Target, an EfeO-type cupredoxin-like domain-containing protein from Methylocystis: MSGKPRTMAMQIAFAICIATSGAAAVEQGGSEVLIENFAFQPATLEAKVGERIVFVNRDQVPHSVVGFRNGEEAFRSAEYIDADDAYSVTLDRPGEIVIFCGLHGRMSAKIIVNQ

Starting nanobody (VHH): EVQLQASGGGLVQAGGSLRLSCAASGRTISSYAMAWFRQAPGKEREFVTAISGDGSTTSYTDSVKGRFTISRDNAKNTVYLEMNSLKPEDTAVYYCATVGYPGIFPLDFEQVYGYWGQGTQVTVSS

Predicted structure:
Amino acid sequence: MSGKPRTMAMQIAFAICIATSGAAAVEQGGSEVLIENFAFQPATLEAKVGERIVFVNRDQVPHSVVGFRNGEEAFRSAEYIDADDAYSVTLDRPGEIVIFCGLHGRMSAKIIVNQ
Amino acid sequence: EVQLQASGGGLVQAGGSLRLSCAASGRTISSYAMAWFRQAPGKEREFVTAISGDGSTTSYTDSVKGRFTISRDNAKNTVYLEMNSLKPEDTAVYYCATVGYPGIFPLDFEQVYGYWGQGTQVTVSS
């Protein structure tokens, strides 16, 4: 046992109580963006610096995620996020990021990153 | 690295026509979205029109619809803006712009366009 296991009372319910590690395993809050019906949902996301965003593909076709800040590519997923797969990114700077699917270039969304 | 050169501006009477060219070098522009923006004296730069990398989709700001036409000639690595029925309020420096990522179509999201020409002056007199 490498962390602080949650003491099991007489209930077996907490086999998933692994909030173990310190800063490296615990991220500041997180948000999920669904990729479904050829759209990012939500289309506008408010987030904070340090937040991890997870993009989950719920379509039956591949998608990708590419983000732009001030005309420069800020992050890029693998070329194919297959059905039910995900891509995550941690936001390291405040500002506005516009994201696109690189396979379906009219799919877009916006992330507003606050301090 | 792509470099853009806008040309074709000038002085024209209201109701007249001009054709702007945006010649690209350092990269072929096929598969890359291209756009025209303009900046009038004392105003912020504004979106005019964009064309998708494959040429299949175009978008226009409302004030130029029906008067302006964007087109591309990938063999010449050039994008054009045909401007008809020009008005004094069309007076501006016109900039062409493109993206660094193929296949996306940023429309009027100015912050996505990373590569800009130096612009060409269009002056429409009454």
């Amino acid at each position: 046992m490498s962390g602080k296991p949650r003491t099991m009372a007489m209930q077996i319910a907490f086999a998933i109580c692994i909030a173990t590690s310190g800063a490296a395993a615990v991220e500041q809050g997180g948000s999920e963006v669904l990729i479904e019906n050829f759209a990012f949902q939500p289309a506008t996301l408010e987030a904070k610096v340090g937040e991890r965003i997870v993009f989950v593909n719920r379509d039956q076709v591949p998608h990708s995620v590419v983000g732009f800040r001030n005309g420069e590519e800020a992050f890029r997923s693998a070329e194919y996020i297959d059905a039910d797969d995900a891509y995550s990114v941690t936001l390291d700077r405040p500002g506005e990021i516009v994201i696109f699917c690189g396979l379906h270039g009219r799919m877009s969304a916006k992330i507003i990153v606050n301090q | 690295e792509v470099q853009l050169q806008a040309s074709g501006g000038g002085l024209v009477q209201a109701g007249g026509s001009l054709r702007l060219s945006c010649a690209a070098s350092g990269r072929t522009i096929s598969s890359y979205a291209m756009a025209w923006f303009r900046q009038a004296p004392g105003k912020e730069r504004e979106f005019v029109t964009a064309i998708s990398g494959d040429g299949s989709t175009t978008s226009y700001t409302d004030s130029v619809k029906g008067r302006f036409t964007i087109s591309r000639d990938n063999a010449k690595n050039t994008v054009y803006l045909e401007m008809n029925s020009l008005k004094p309020e069309d007076t501006a420096v016109y900039y062409c712009a493109t993206v660094g990522y193929p296949g996306i179509f940023p429309l009027d999201f100015e912050q996505v366009y990373g590569y800009w020409g130096q612009g060409t002056q269009v002056t429409v007199s009454s």

The site lay on the target's strands and adjoining loops, and the nanobody met it through CDR3 (numbering is sequential along each chain). Binder Ile104, Pro106, Phe109 and Val112 covered a hydrophobic patch formed by target Phe68, Val98 and Phe100, while binder Tyr101 rested against target Val66, Phe68, Arg76 and Gly102. Binder Phe105 and Gln111 made backbone hydrogen bonds with target Gly105 and Gly71, respectively, and Gln111 also hydrogen-bonded to target Glu96.

All structures and effects on binding were computed rather than measured. Each trial mutated the baseline, the best nanobody up to that point, and was compared with it.

## Trial 1: P106A/F109H

P106A/F109H was predicted to impair binding severely. Binder Pro106 had rested on target Phe100, and binder Phe109 on target Val98. Alanine frees the backbone that proline restrains, and histidine is more polar than phenylalanine, so either could have loosened the fit. The variant could not be docked reliably, and the starting design remained the baseline.

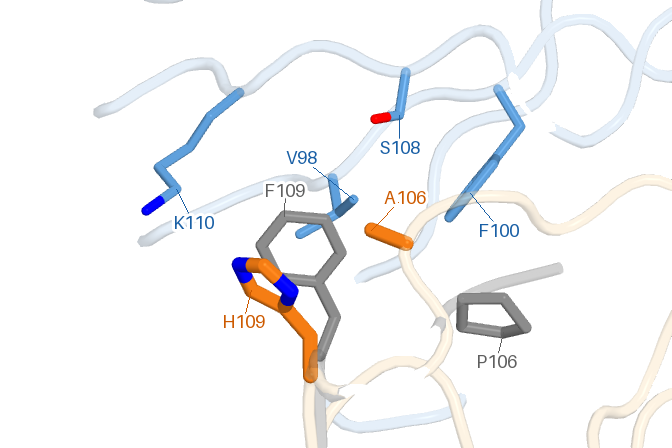
P106A/F109H overlaid on the baseline pose near target Val98 and Phe100, with old side chains gray, new ones orange and target residues blue. Dashes in these pictures mark polar contacts in a single prediction; the text counts only contacts that most of the models share.

## Trial 2: F105L

With F105L, predicted affinity fell steeply. Binder Phe105 had been hydrogen-bonded to target Gly105 through its backbone, which leucine shares, yet no dependable binding geometry emerged. The aromatic ring may therefore have helped to seat the loop. The mutation was dropped.

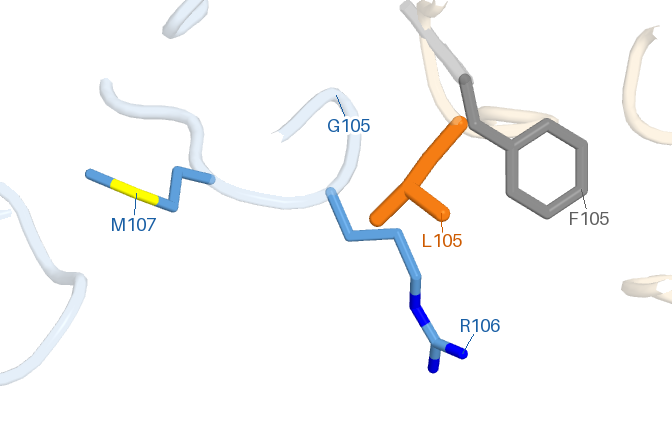
F105L overlaid on the baseline pose beside target Gly105, Arg106 and Met107.

## Trial 3: G103V

G103V was predicted to be strongly deleterious and was set aside. Binder Gly103 had only grazed target Gly105, but valine left the complex without a well-defined arrangement. Glycine permits backbone angles and close approaches that a β-branched residue resists, and the loop may have needed that freedom.

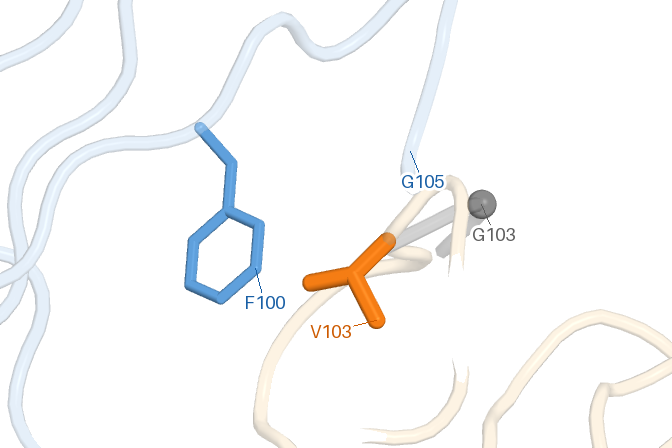
G103V overlaid on the baseline pose near target Phe100 and Gly105.

## Trial 4: G100A/P106A/F109H

Predicted affinity rose with G100A/P106A/F109H, which became the baseline. Binder Ala106 and His109 preserved the contacts with target Phe100 and Val98, while Ala100 brushed target Gly71 where glycine had made no lasting contact. Binder Phe105 exchanged its backbone hydrogen bond for packing against target Phe100, Gly102 and Gly105, and binder Tyr101 left target Val66 and Arg76.

Only G100A separated this variant from trial 1, so it made the difference in that background, perhaps by restricting the loop's flexibility. Whether the other two mutations helped was unresolved.

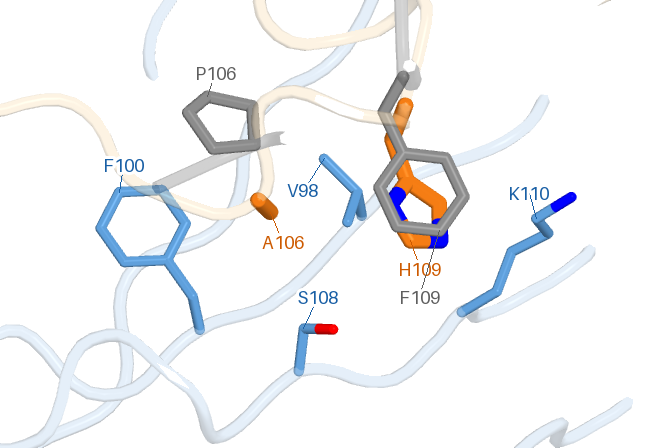
P106A and F109H with target Val98, Phe100, Ser108 and Lys110.

## Trial 5: Y101D

Y101D was predicted to improve binding and was carried forward. Binder Tyr101 had still leaned on target Phe68, whereas aspartate made no persistent contact with the target. The contacts did not explain the gain, but they suggested that the tyrosine ring was dispensable in this baseline.

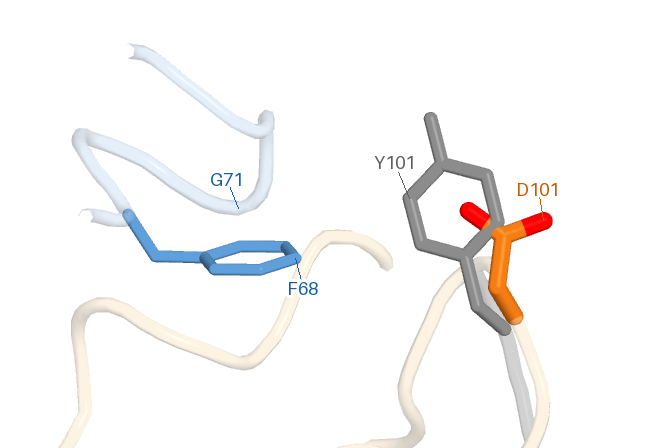
Y101D with target Phe68 and Gly71.

## Trial 6: F105Y/V112P

Predicted affinity was far lower for F105Y/V112P, and the baseline stood. Binder Phe105 had lain against target Phe100, Gly102 and Gly105, and binder Val112 against target Phe68. Tyrosine adds a hydroxyl that is costly to bury, while proline removes a backbone hydrogen-bond donor and constrains the chain. With no reliable model of the complex, neither could be singled out.

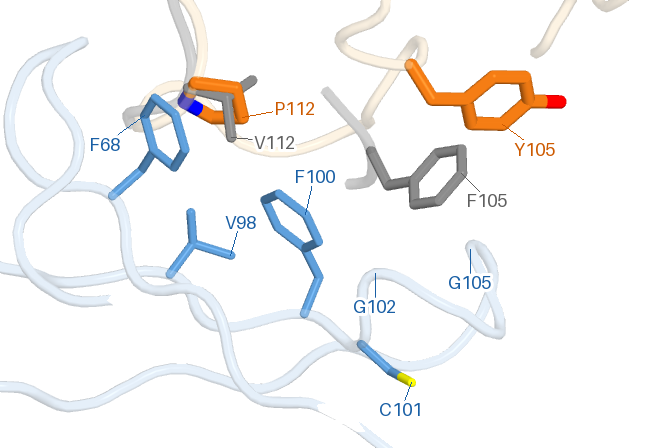
F105Y/V112P overlaid on the baseline pose among target Phe68, Val98, Phe100, Gly102 and Gly105.

## Trial 7: F105Y/H109N

F105Y/H109N was predicted to impair binding greatly and was not retained. Binder Tyr105 kept the packing partners of phenylalanine, and Asn109 still met target Val98. Nearby, however, binder Gln111 lost its hydrogen bond to target Glu96 and gained one to the backbone of target Asn70, while binder Val112 came away from target Phe68. The cost may thus have arisen at unmutated neighbours.

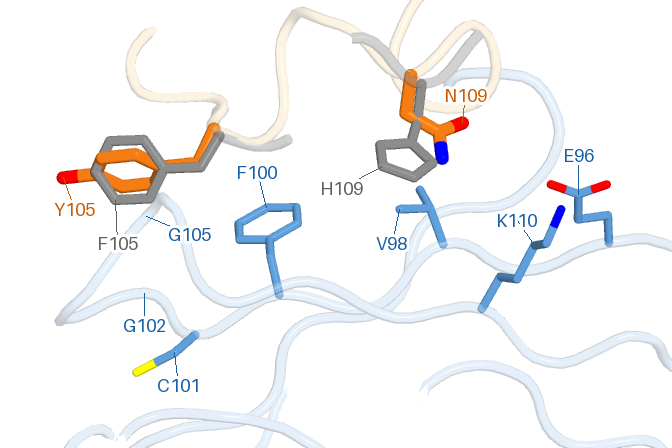
F105Y/H109N with target Glu96, Val98, Phe100, Gly102 and Gly105.

## Trial 8: F105Y/H109F/Q111N

For F105Y/H109F/Q111N, predicted affinity dropped sharply, so the baseline was unchanged. The placement of the nanobody became uncertain. Binder Gln111 had hydrogen-bonded to target Gly71 and Glu96 and packed against Glu96 and Val98; asparagine, one methylene shorter, might not span that site. Its effect could not be separated from the added hydroxyl at binder position 105 or the return of phenylalanine at 109.

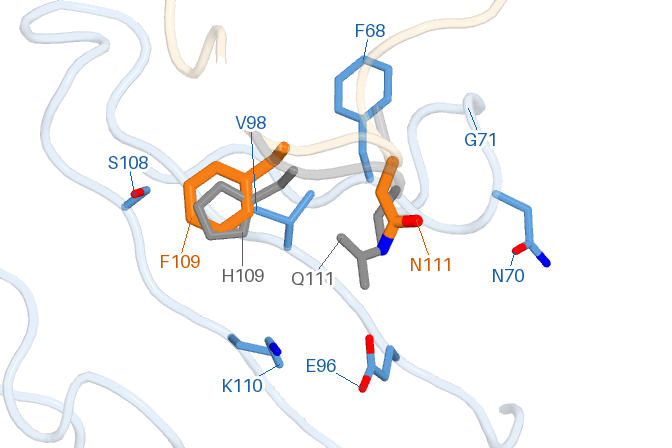
H109F and Q111N near target Gly71, Glu96 and Val98.

## Trial 9: I104R/F105V/Y113N

I104R/F105V/Y113N was predicted to be highly deleterious and was discarded. Binder Ile104 had sat against target Phe68 and Phe100, where arginine would bring a charge onto a nonpolar surface. Valine removed the ring of binder Phe105, and asparagine replaced binder Tyr113, which had only skimmed target Asn70 and Gly71. No credible complex emerged to distinguish these effects.

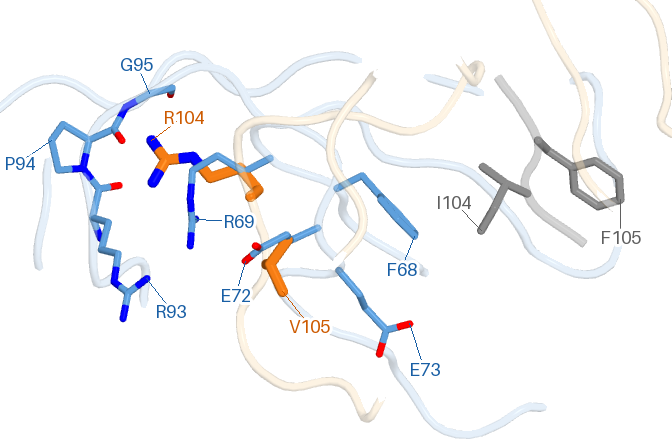
I104R and F105V overlaid on the baseline pose, with target Phe68, Arg69, Glu72 and Glu73 among the residues drawn.

## Trial 10: I104D/F105V/Y113F

Predicted affinity was much lower with I104D/F105V/Y113F, which left the baseline in place. Binder Asp104 lost the contacts of isoleucine with target Phe68 and Phe100, consistent with a carboxylate preferring water. Binder Val105 reached target Phe100 but no longer Gly102 or Gly105. Binder Phe113 grazed target Asn70 and Gly71 just as tyrosine had, so lost packing at the first two positions was the likelier cause.

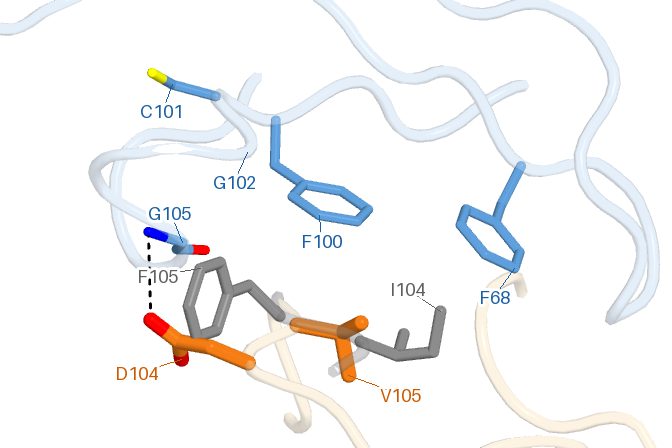
I104D and F105V with target Phe68, Phe100, Gly102 and Gly105.

## Trial 11: I104T/A106L

I104T/A106L brought a large fall in predicted affinity and was not adopted. Binder Ile104 and Ala106 had both touched target Phe100, with Ile104 also covering Phe68. Threonine offers less nonpolar surface than isoleucine, while leucine needs more room than alanine. Underfilling one position or crowding the other were both plausible, but the binding geometry was too uncertain to tell.

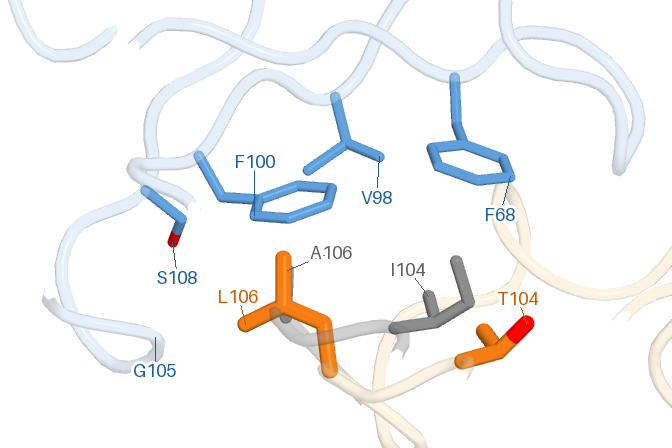
I104T/A106L near target Phe68, Val98 and Phe100.

## Trial 12: I104L/F105L/A106P

I104L/F105L/A106P was predicted to impair binding heavily, and the baseline was kept. All three binder positions had converged on target Phe100. Although they stayed nonpolar, the variant had no trustworthy docked structure. Hydrophobicity alone was apparently insufficient when branching, ring shape and backbone freedom changed together.

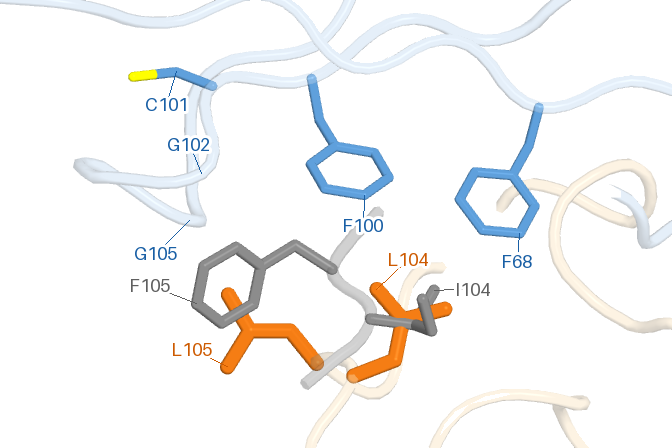
I104L and F105L overlaid on the baseline pose near target Phe68, Phe100, Gly102 and Gly105.

## Trial 13: F105G

Predicted affinity plunged with F105G, which was rejected. The mutation removed the entire binder side chain that had covered target Phe100, Gly102 and Gly105, and the nanobody no longer settled convincingly on the target. Lost packing and a more flexible backbone may both have contributed.

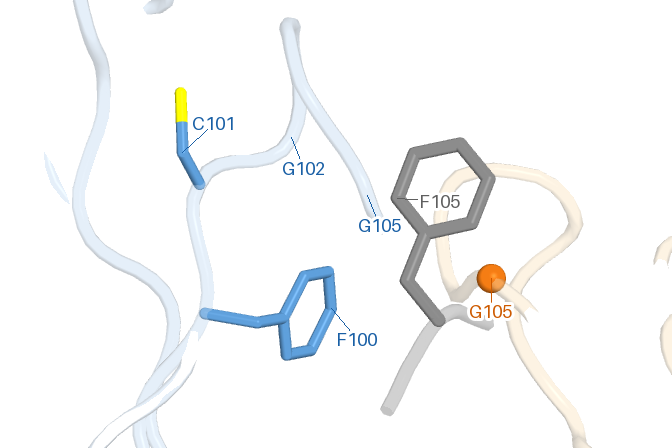
F105G overlaid on the baseline pose beside target Phe100, Cys101, Gly102 and Gly105.

## Trial 14: F105L

On this baseline, F105L was predicted to be deleterious, though less so than in trial 2, and phenylalanine stayed. Binder Leu105 retained contacts with target Phe100, Gly102 and Gly105, but neighbouring Ile104 lost its contact with target Phe100. A flat ring probably fitted the exposed backbone of the glycine-rich target loop better and helped to position the adjacent binder residue.

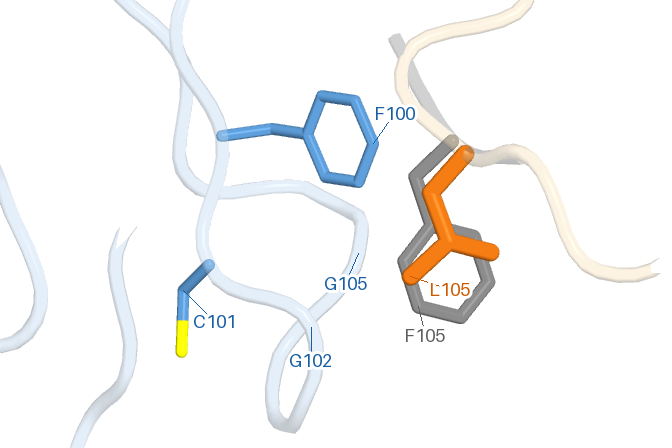
F105L with target Phe100, Cys101, Gly102 and Gly105.

## Trial 15: A100T/I104L

Predicted affinity was higher with A100T/I104L, and both mutations were kept. Binder Ala100 had merely brushed target Gly71, whereas threonine hydrogen-bonded to its backbone. Binder Leu104 preserved the packing against target Phe68 and Phe100, showing that leucine could be accommodated alongside binder Phe105 and Ala106. The new hydrogen bond was a plausible source of the gain, although neither mutation was tested alone.

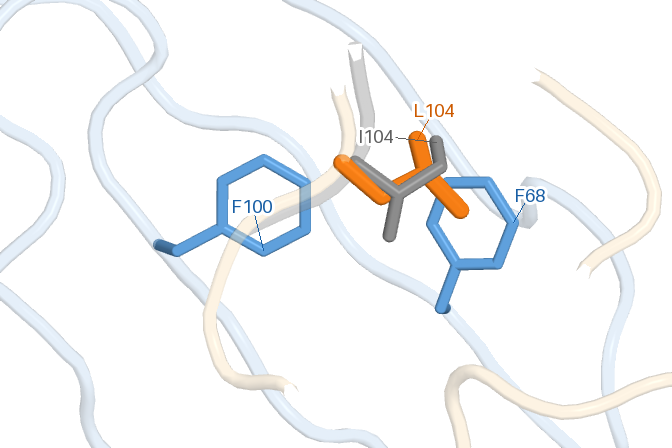
I104L with target Phe68 and Phe100.

## The final design and the target's preferences

The best design overall carried G100T/Y101D/I104L/P106A/F109H. Its interface was modelled with confidence, and its predicted affinity was far higher than that of the starting nanobody.

Final nanobody: EVQLQASGGGLVQAGGSLRLSCAASGRTISSYAMAWFRQAPGKEREFVTAISGDGSTTSYTDSVKGRFTISRDNAKNTVYLEMNSLKPEDTAVYYCATVTDPGLFALDHEQVYGYWGQGTQVTVSS

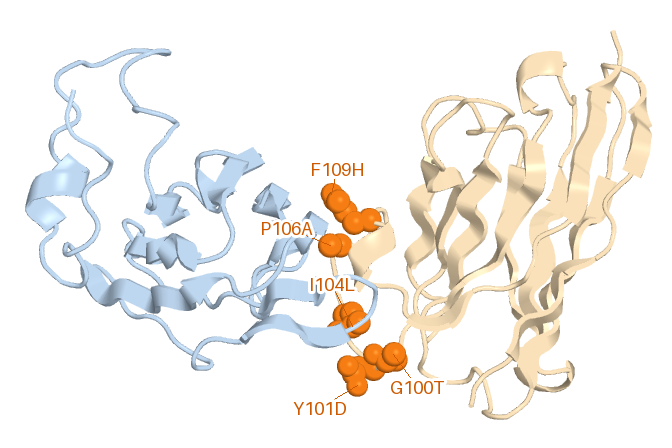
The final complex, with the target pale blue, the binder pale orange and side chains that differ from the start as orange spheres.

The predictions favored a nonpolar CDR3 surface over target Phe68, Val98 and Phe100, bordered by hydrogen bonds. At its center were leucine or isoleucine at binder position 104 and phenylalanine at 105, spanning target Phe100, Gly102 and Gly105. Binder Ala106, His109 and Val112 completed the packing against target Phe100, Val98 and Phe68, respectively. At the polar edge, binder Thr100 and Gln111 bonded to the backbone of target Gly71, with Gln111 also reaching target Glu96. Binder position 101 did better with aspartate than tyrosine despite losing contact.

The clearest changes to avoid, each predicted to be deleterious alone, were valine in place of binder Gly103 and leucine or glycine in place of binder Phe105. With less certainty, because they appeared only in combinations, the predictions also disfavored charged or polar residues at binder position 104, tyrosine or valine at 105, leucine at 106, asparagine at 109 or 111, and proline at 112.